Designing an antibody Fv against a DUF3168 domain-containing protein

An arginine near the end of a helix is the landmark of this site, a long, charged side chain beside a stretch of leucines and alanines. It belongs to a DUF3168 domain-containing protein from Microbacteriaceae, and the sequence used here may be just one domain of that protein.

Target sequence: MAEVIIAPDAEGRAVAYLKARFTALGDSAKVGTKFPATGSSRFVRVVRAGGVSELAYDHPRLVFICSGSSSVTAERLCSLTRALVLAWARLSDDVTRVQDAGDMAYVPDPDSGQDRYQFAVQVDMKMSAI

Starting antibody Fv: VH: QVQLVQSGAEVKKPGSSVKVSCKASGYTDTDTTIHWVRQAPGQGLEWIGYIDTVKSQREYNQKFKDKATITADESTNTAYMELSSLRSEDTAVYYCARNGFFIDYWGQGTLVTVSS VL: DIQMTQSPSTLSASVGDRVTITCSASSSVFFIHWYQQKPGKAPKLLIYTTGFEASGVPARFSGSGSGTEFTLTISSLQPDDFATYYCHQDIPAPYTFGQGTKVEVK

The two are predicted to dock like this:
């Protein structure tokens, strides 16, 4: 099954989900897989940090890194993002389970000092149709 | 503008059943679950269960598993909750509610009165 | 199942008072929502995700907490705020409400 094991874009699915949820809330946060080159005040970066793919399901470990103009702003965005991610299985049919993989952590950017918080989850998601 | 309109009040005898309807209009694709919540007179809110028509899933509070049956008719955008073997303690206002990330829309409530 | 317990059950207060309502979960939850209900009306969302004010909610309402302990604060009670308040958790199922706190005129 090597040729069907090309995992769906777990990062892209998470980005699309969060964009939709922030829009529904009227929240201006931006979401992507890379931080913008110019500093962003409220941005969520999604990173796949491992996980196992199977024929019908993907089991990614996803990390969400949330930036802000201050540590307070970054922590609030991280708290909201974490709540939205923990509700993902309830609000979408392509995810069957989200399991918390640790509390939020303060992880400022070592180069710029930008305030960032992050959390991780373990996700079970359906593979894309082949 | 999402709107949930419930069927009218019912007076029932003990041992009978009742079916409450909840018709949705103006909803979006991102909000696919209908929840049922009851409120006995002078009491708080209790979650009964929900139906998710996109995932073809439903879930019940264990307390109501043998009391309530939740169904839906997608062709009419209507959810239903049937209460069986009614007893006087089932007297309550029954709300349907749409639950996105939080409960954002509530029906007007349906009073079900069970008296002999 | 996670039980949500509110304190106090009833609170008598005057316009202008600072009102604090607490909500205790029987085990840790990630976040809660707060709802306001007036007699004869369906509940209305006030606070989502512990500390985020819903659209149109006056700034005098705020929420905080984590783990098993959460609070709703009304910084200066107004006549429109006499109502019953419910905390609610929806991760995990079964979804549960606190028993309610009635805020009434002193």
């Amino acid at each position: 099954m090597a040729e069907v094991i090309i995992a769906p874009d777990a990062e892209g699915r998470a980005v699309a989900y969060l964009k939709a949820r922030f829009t529904a809330l009227g929240d201006s946060a931006k979401v992507g897989t890379k931080f913008p080159a110019t500093g962003s005040s409220r941005f969520v970066r999604v990173v796949r940090a491992g996980g196992v793919s199977e024929l019908a399901y993907d089991h990614p470990r996803l990390v969400f890194i949330c930036s802000g103009s201050s540590s307070v702003t970054a922590e609030r965005l991280c708290s909201l993002t974490r709540a939205l991610v923990l509700a993902w299985a309830r609000l979408s049919d392509d995810v069957t389970r989200v399991q918390d993989a640790g509390d939020m952590a303060y992880v400022p950017d070592p180069d710029s000092g930008q305030d960032r918080y992050q959390f991780a989850v373990q996700v079970d998601m359906k593979m894309s149709a082949i | 503008q999402v709107q949930l309109v419930q069927s009218g009040a019912e007076v029932k005898k003990p041992g009978s059943s009742v079916k409450v309807s909840c018709k949705a209009s103006g909803y979006t694709d991102t909000d696919t679950t209908i929840h049922w919540v009851r409120q006995a007179p002078g009491q708080g809110l209790e979650w009964i269960g929900y139906i998710d028509t996109v995932k073809s899933q439903r879930e019940y509070n264990q307390k109501f598993k043998d009391k309530a049956t939740i169904t839906a008719d997608e062709s009419t955008n209507t959810a239903y909750m049937e209460l069986s073997s009614l007893r006087s303690e089932d007297t309550a206002v029954y709300y349907c509610a749409r639950n996105g990330f939080f409960i954002d829309y509530w029906g007007q409530g349906t009073l079900v009165t069970v008296s002999s | 199942d996670i039980q949500m317990t509110q304190s106090p059950s009833t609170l008598s207060a005057s316009v202008g008072d600072r009102v604090t309502i607490t909500c205790s979960a029987s085990s840790s939850v990630f976040f809660i929502h707060w709802y306001q209900q007036k007699p004869g009306k369906a509940p209305k969302l006030l606070i989502y995700t512990t500390g985020f004010e819903a659209s149109g909610v006056p700034a005098r309402f705020s929420g905080s907490g984590s783990g098993t302990e959460f609070t709703l604060t009304i910084s200066s009670l107004q006549p429109d705020d006499f109502a019953t308040y419910y905390c609610h958790q929806d991760i995990p199922a079964p979804y549960t409400f606190g028993q309610g706190t009635k805020v009434e005129v002193k």

All structures and binding outcomes here come from computer prediction, not from laboratory measurement. Numbering runs sequentially along each chain, and antibody residues are marked VH or VL.

In the starting model, that arginine, target Arg90, forms a salt bridge with VL Asp90 and hydrogen bonds with the backbone of CDR-H3. The VL loops and VH Phe101 cover the neighbouring helical surface, while VH Lys55 reaches the backbone of target Ala89 and Ser92. Each design is made from the current lead, the best design so far, and compared with it. The starting Fv is the first lead.

1. VH G100N/F102L, a pair of changes in CDR-H3, underperforms the current lead by a wide margin in silico. VH Gly100 hydrogen bonds to target Arg90 through its backbone, and the new asparagine also bonds to that arginine. The leucine rests on target Leu25, as VH Phe102 does. With both partners retained, the contacts do not explain the drop, and neither change can be blamed individually. Both are discarded.

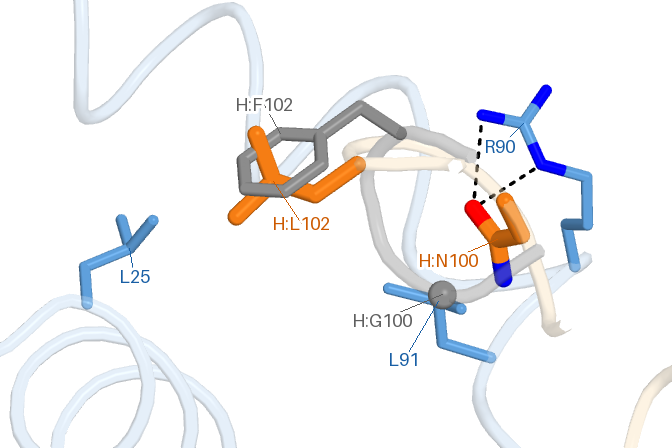
VH G100N/F102L near target Leu25, Arg90 and Leu91, with old side chains in gray, new ones in orange and target residues in blue. In every panel, a dashed line is a polar contact in that particular model; a bond that most other predictions lack is treated as absent in the text.

2. VL F30Y, in CDR-L1, is predicted to be tolerated, with about the same result as the current lead. The tyrosine keeps the phenylalanine's packing against target Arg82, Leu86 and Asp100, and its hydroxyl allows a hydrogen bond to that aspartate. Elsewhere, VL Thr49 loses touch with target Ala83. A new hydrogen bond need not bring a net gain, since its partners must give up bonds to water. The lead keeps phenylalanine.

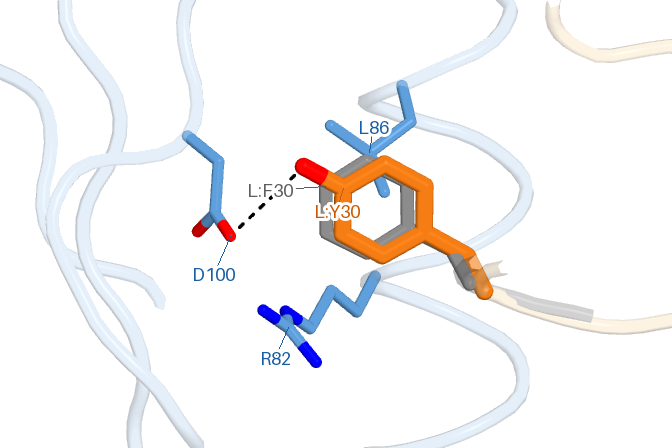
VL F30Y with target Arg82, Leu86 and Asp100.

3. With VL I91V in CDR-L3, the design underperforms in silico. VL Ile91 lies against target Leu86 and Ala87, whereas valine, one carbon shorter, makes no consistent contact with the target. The contact between VL Thr49 and target Ala83 also disappears. Isoleucine's extra reach seems necessary to meet this nonpolar patch, and it stays.

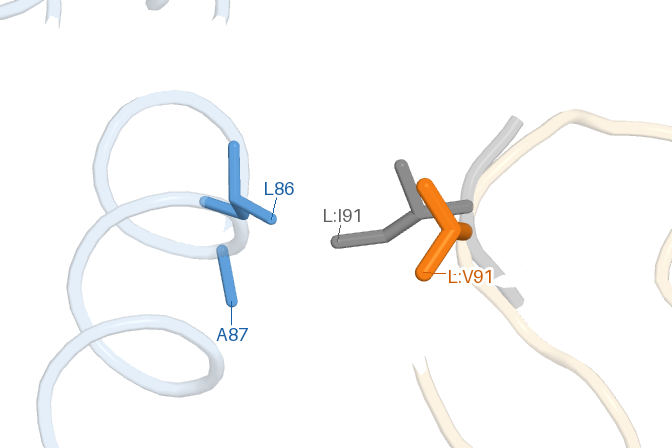
VL I91V with target Leu86 and Ala87.

4. VL F52E, in CDR-L2, is predicted to be severely damaging. In the current lead, the ring of VL Phe52 packs against target Arg76 and Leu80. The glutamate variant cannot be placed reliably on the target, so its contacts are unknown. A carboxylate might seem a natural partner for arginine, but it probably cannot replace a flat ring that covers both the arginine and a leucine. The change is dropped.

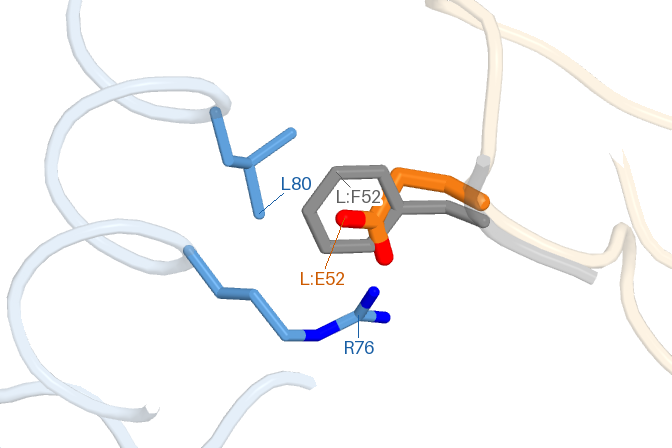
VL F52E, overlaid on the earlier design's pose, with target Arg76 and Leu80.

5. The CDR-H3 change VH F101W underperforms heavily in silico. VH Phe101 nestles among target Ala83, Leu84, Ala87 and Leu91, and its backbone hydrogen bonds to target Arg90. With tryptophan, the prediction settles on no convincing binding arrangement. Both residues are aromatic, so the likely problem is fit: the larger indole may be too much for the space. Phenylalanine remains.

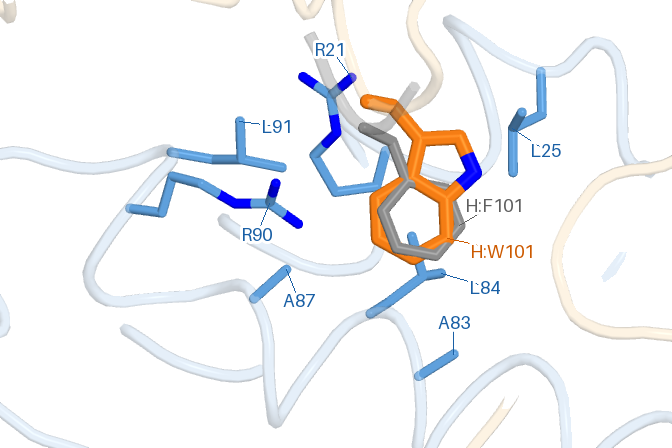
VH F101W among target Arg21, Leu25, Ala83, Leu84, Ala87, Arg90 and Leu91.

6. VH G100R is predicted to be damaging. The glycine's backbone hydrogen bond to target Arg90 is no longer seen, and the new arginine lies close to target Arg21. Repulsion between these positive charges is a plausible cause, perhaps compounded by the missing bond. The current lead is unchanged.

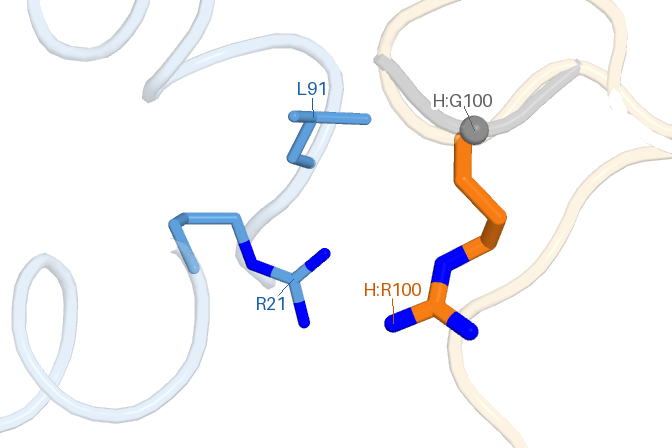
VH G100R near target Arg21 and Leu91.

7. Combining VH G100V with VL F31L gives a design that greatly underperforms in silico. In the current lead, VH Gly100 offers its backbone to target Arg90, and VL Phe31 in CDR-L1 covers target Ala83. The variant has no dependable modelled position. A branched valine could strain the loop, or leucine could cover the alanine poorly, but this pairing cannot separate those possibilities. Neither change is kept.

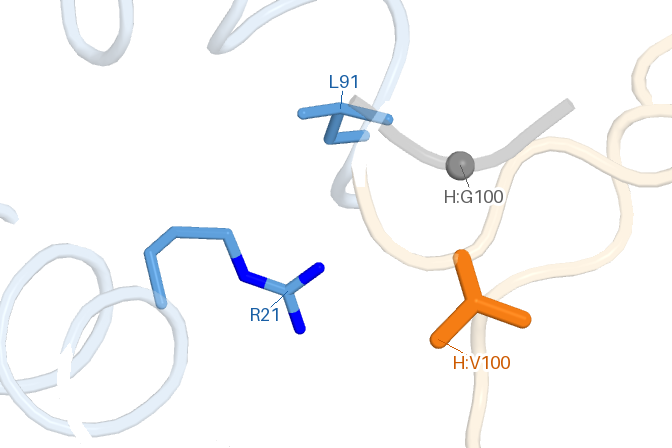
VH G100V near target Arg21 and Leu91.

8. VH N99Q, in CDR-H3, outperforms the current lead in silico. Glutamine keeps asparagine's amide and extends it by one methylene, yet both residues only graze target Arg90. The direct contacts therefore do not account for the gain, although a subtle effect on the loop's shape is possible. This design becomes the current lead, and VH Gln99 is carried forward.

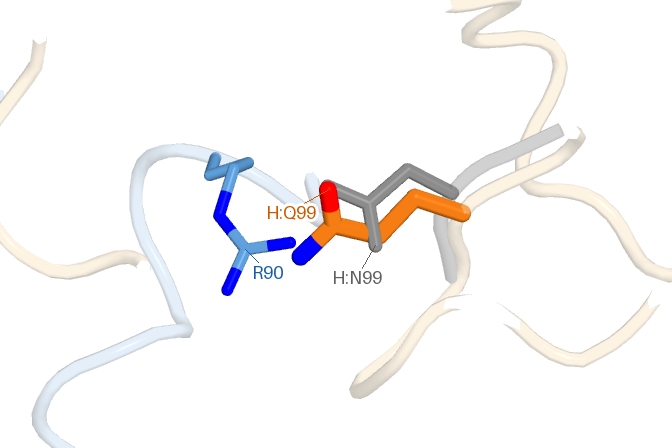
VH N99Q beside target Arg90.

9. On the new lead, VH F101V is predicted to be highly damaging. The phenylalanine here packs against target Ala83, Leu84 and Ala87, while the valine variant yields no trustworthy complex. Valine is hydrophobic but probably too short to span this surface. Taken with the tryptophan result, this suggests that the position needs a particular size and shape. The change is set aside.

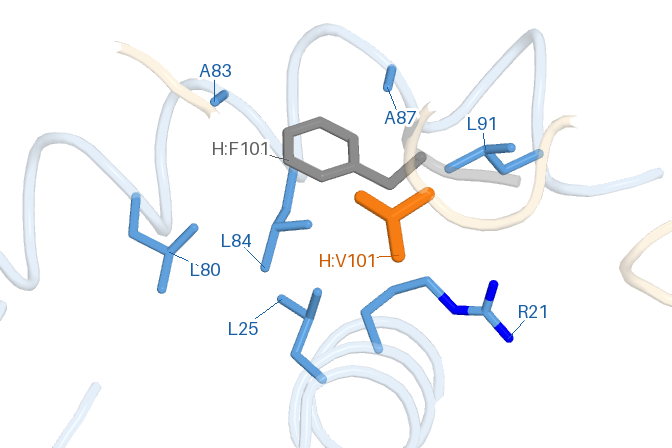
VH F101V among target Arg21, Leu25, Leu80, Ala83, Leu84, Ala87 and Leu91.

10. VH F101V together with VL F30Y underperforms sharply in silico. Of the phenylalanine's packing partners, valine retains only target Leu84, though its backbone bonds to target Arg90. VL Tyr30 keeps the old ring's contacts and again bonds to target Asp100. VH Gln99 now packs against target Arg90, but that arginine loses its salt bridge with VL Asp90 and its backbone hydrogen bond with VH Lys55. VL Ile91 also leaves target Ala87. Given how each change fares alone, valine is the likely culprit, and the lead stands.

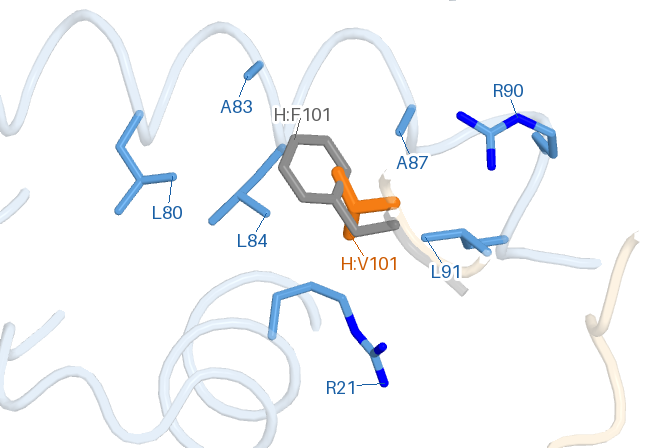
VH F101V among target Arg21, Leu80, Ala83, Leu84, Ala87, Arg90 and Leu91.

11. The prediction for VL F30L is that it is damaging. Leucine merely brushes target Arg82, Leu86 and Asp100, all of which the phenylalanine packs against. Since tyrosine is tolerated here, the useful feature appears to be a broad aromatic ring that can reach across these residues. VL Phe30 is retained.

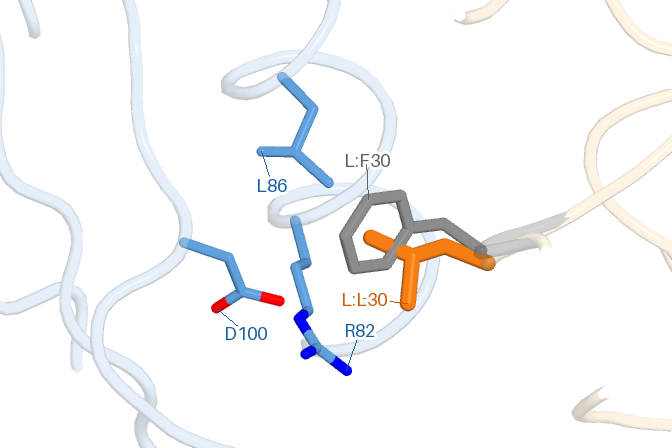
VL F30L with target Arg82, Leu86 and Asp100.

12. VH V54I/F101V is predicted to be very damaging. In the current lead, VH Val54 in CDR-H2 makes only glancing contact with target Asp93, and VH Phe101 covers target Ala83, Leu84 and Ala87. The variant's placement is too uncertain to read new contacts from. F101V does comparable harm alone, so little can be learned about the isoleucine except that it offers no rescue. Both changes are dropped.

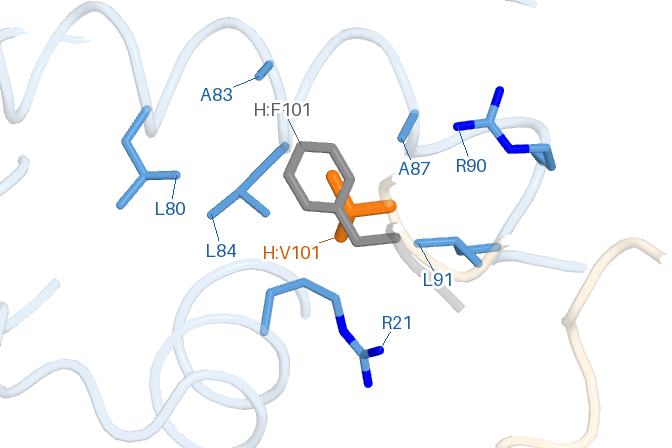
The VH F101V change, shown with target Arg21, Leu80, Ala83, Leu84, Ala87, Arg90 and Leu91.

13. Pairing VH F101V with VL F52Y substantially underperforms in silico. The tyrosine preserves packing on target Arg76 and Leu80 and adds hydrogen bonds to the backbone of target Arg76 and Leu77. Valine again packs only on target Leu84, with a backbone bond to target Arg90. VH Gln99 gains contact with that arginine, but the VL Asp90 salt bridge breaks, VH Phe102 leaves target Leu25, and VL Ile91 leaves target Ala87. The valine's effect probably masks any contribution from the tyrosine, and neither is adopted.

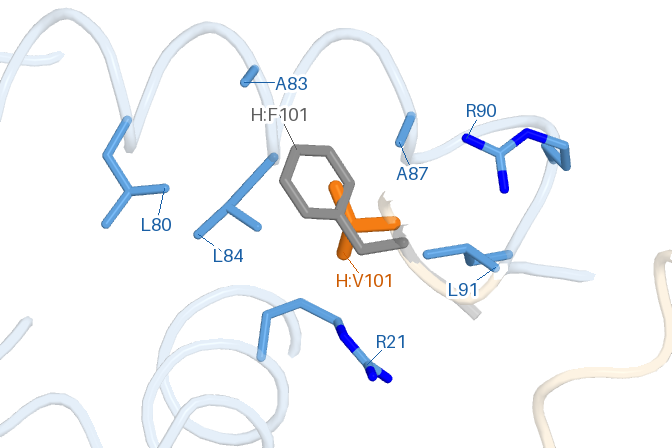
VH F101V with target Arg21, Leu80, Ala83, Leu84, Ala87, Arg90 and Leu91 around it.

14. VH G100E is predicted to be tolerated, roughly matching the current lead. In place of glycine's backbone bond to target Arg90, the glutamate packs against target Arg21 and forms a salt bridge with it, apparently an even trade. The position can evidently hold a side chain, and the contrast with G100R suggests that its charge matters. With no clear gain, glycine stays.

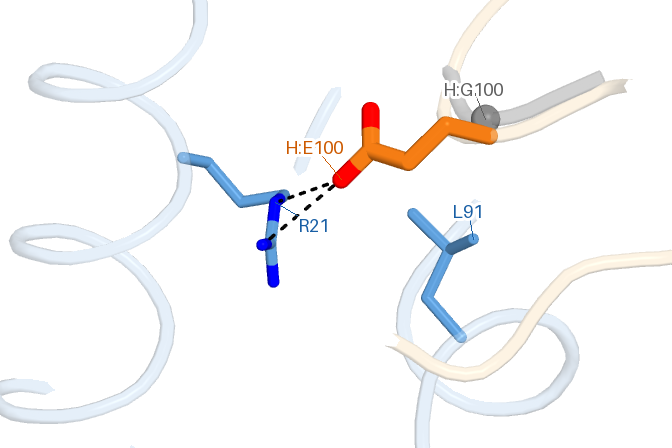
VH G100E near target Arg21 and Leu91.

15. The double change VH V54Y/F101Y underperforms in silico. VH Tyr54 packs on target Asp93 and hydrogen bonds to it, where valine hardly reaches. VH Tyr101 keeps the ring contacts with target Ala83, Leu84 and Ala87 and makes a backbone bond to target Arg90. However, VL Tyr48 loses contact with target Leu80. A hydroxyl at VH position 101 may sit poorly in nonpolar surroundings, but neither change is tested alone, so the cause remains open. The lead takes neither.

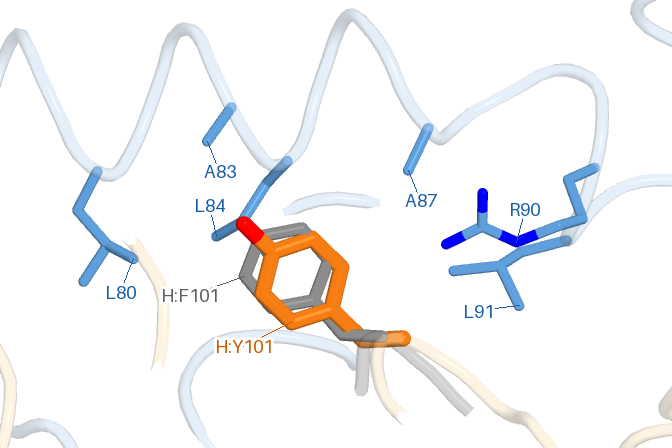
VH F101Y among target Leu80, Ala83, Leu84, Ala87, Arg90 and Leu91.

16. VH D52N with VL Y95E is predicted to be advantageous. These positions, in CDR-H2 and CDR-L3 respectively, lie at the fringe of target Arg90 and touch it only lightly before and after. The pair removes a negative charge on one chain and adds one on the other, which might suit the arginine better. The contacts do not explain the improvement, however, and neither change can be credited separately. Both enter the current lead.

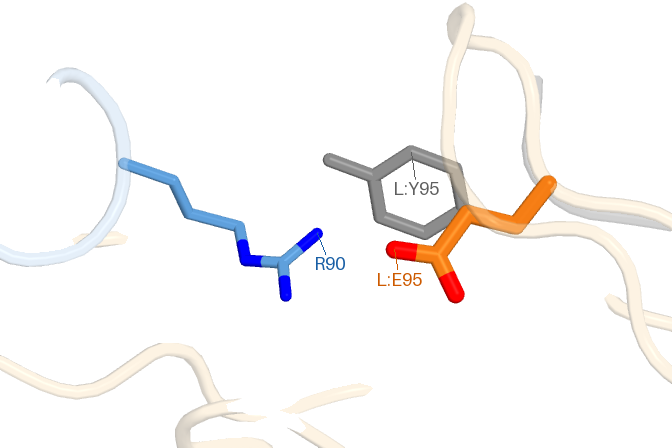
VL Y95E beside target Arg90.

17. VL Y48N/T49S underperforms markedly in silico. In the current lead, the framework residue VL Tyr48 packs against target Leu25 and Leu80, and VL Thr49 in CDR-L2 meets target Leu80 and Ala83. No reliable bound arrangement emerges for the variant. Losing a ring and a methyl group plausibly leaves this hydrophobic patch poorly covered, though the share of each is unknown. The original residues stay.

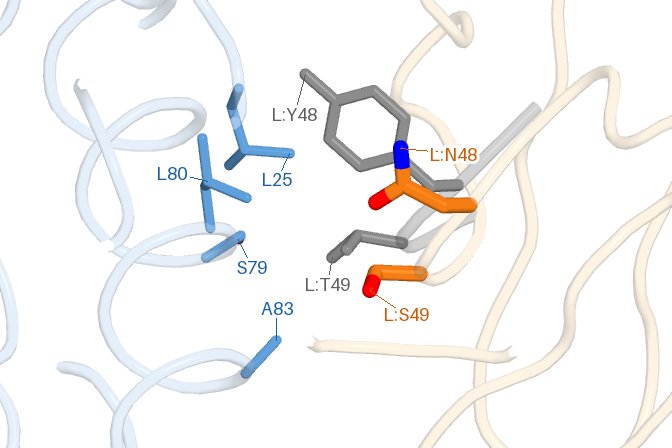
VL Y48N/T49S, superimposed on the earlier design's pose, with target Leu25, Ser79, Leu80 and Ala83.

The best design overall is design 16, which carries VH D52N/N99Q and VL Y95E. It outperforms the starting Fv in silico, and its interface is predicted with confidence.

Final Fv sequence: VH: QVQLVQSGAEVKKPGSSVKVSCKASGYTDTDTTIHWVRQAPGQGLEWIGYINTVKSQREYNQKFKDKATITADESTNTAYMELSSLRSEDTAVYYCARQGFFIDYWGQGTLVTVSS VL: DIQMTQSPSTLSASVGDRVTITCSASSSVFFIHWYQQKPGKAPKLLIYTTGFEASGVPARFSGSGSGTEFTLTISSLQPDDFATYYCHQDIPAPETFGQGTKVEVK

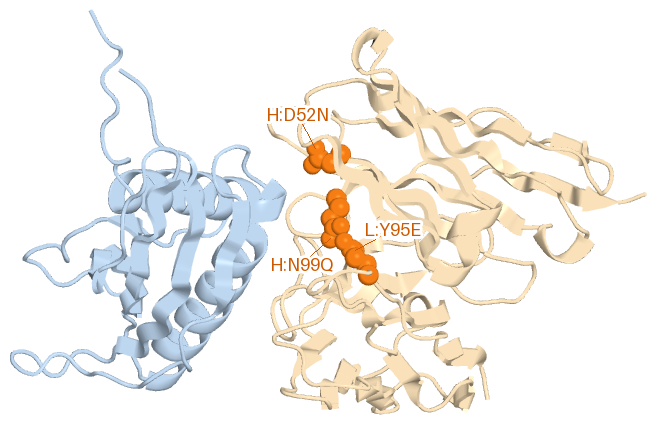
The whole final complex, with the target in pale blue, the binder in pale orange and side chains that differ from the start as orange spheres.

The predictions favor a binder that covers the target's nonpolar helical surface with closely fitting side chains. They prefer phenylalanine at VH 101 over target Ala83, Leu84 and Ala87, an aromatic ring at VL 30 against target Arg82, Leu86 and Asp100, and isoleucine at VL 91 to reach target Leu86 and Ala87. VL Phe52 suits target Arg76 and Leu80. VL Tyr48, VL Thr49, VL Phe31 and VH Phe102 complete the cover over target Leu25, Leu80 and Ala83, although each is changed only in combination.

The favored model holds target Arg90 with a salt bridge from VL Asp90 and backbone hydrogen bonds from VH Gly100 and Phe101, while VH Lys55 bonds to the target backbone nearby. Around that arginine, the predictions prefer VH Gln99 and the pairing of VH Asn52 with VL Glu95, for reasons the contacts leave unclear. At VH 100, they accept glycine or glutamate.

The predictions argue against valine or tryptophan at VH 101, smaller aliphatic residues at VL 30 or VL 91, glutamate at VL 52, shrinking VL 48 and VL 49 together, and a positive charge facing target Arg21. Above all, they favor keeping the existing packing intact, since added hydrogen bonds bring no clear predicted gain in these designs.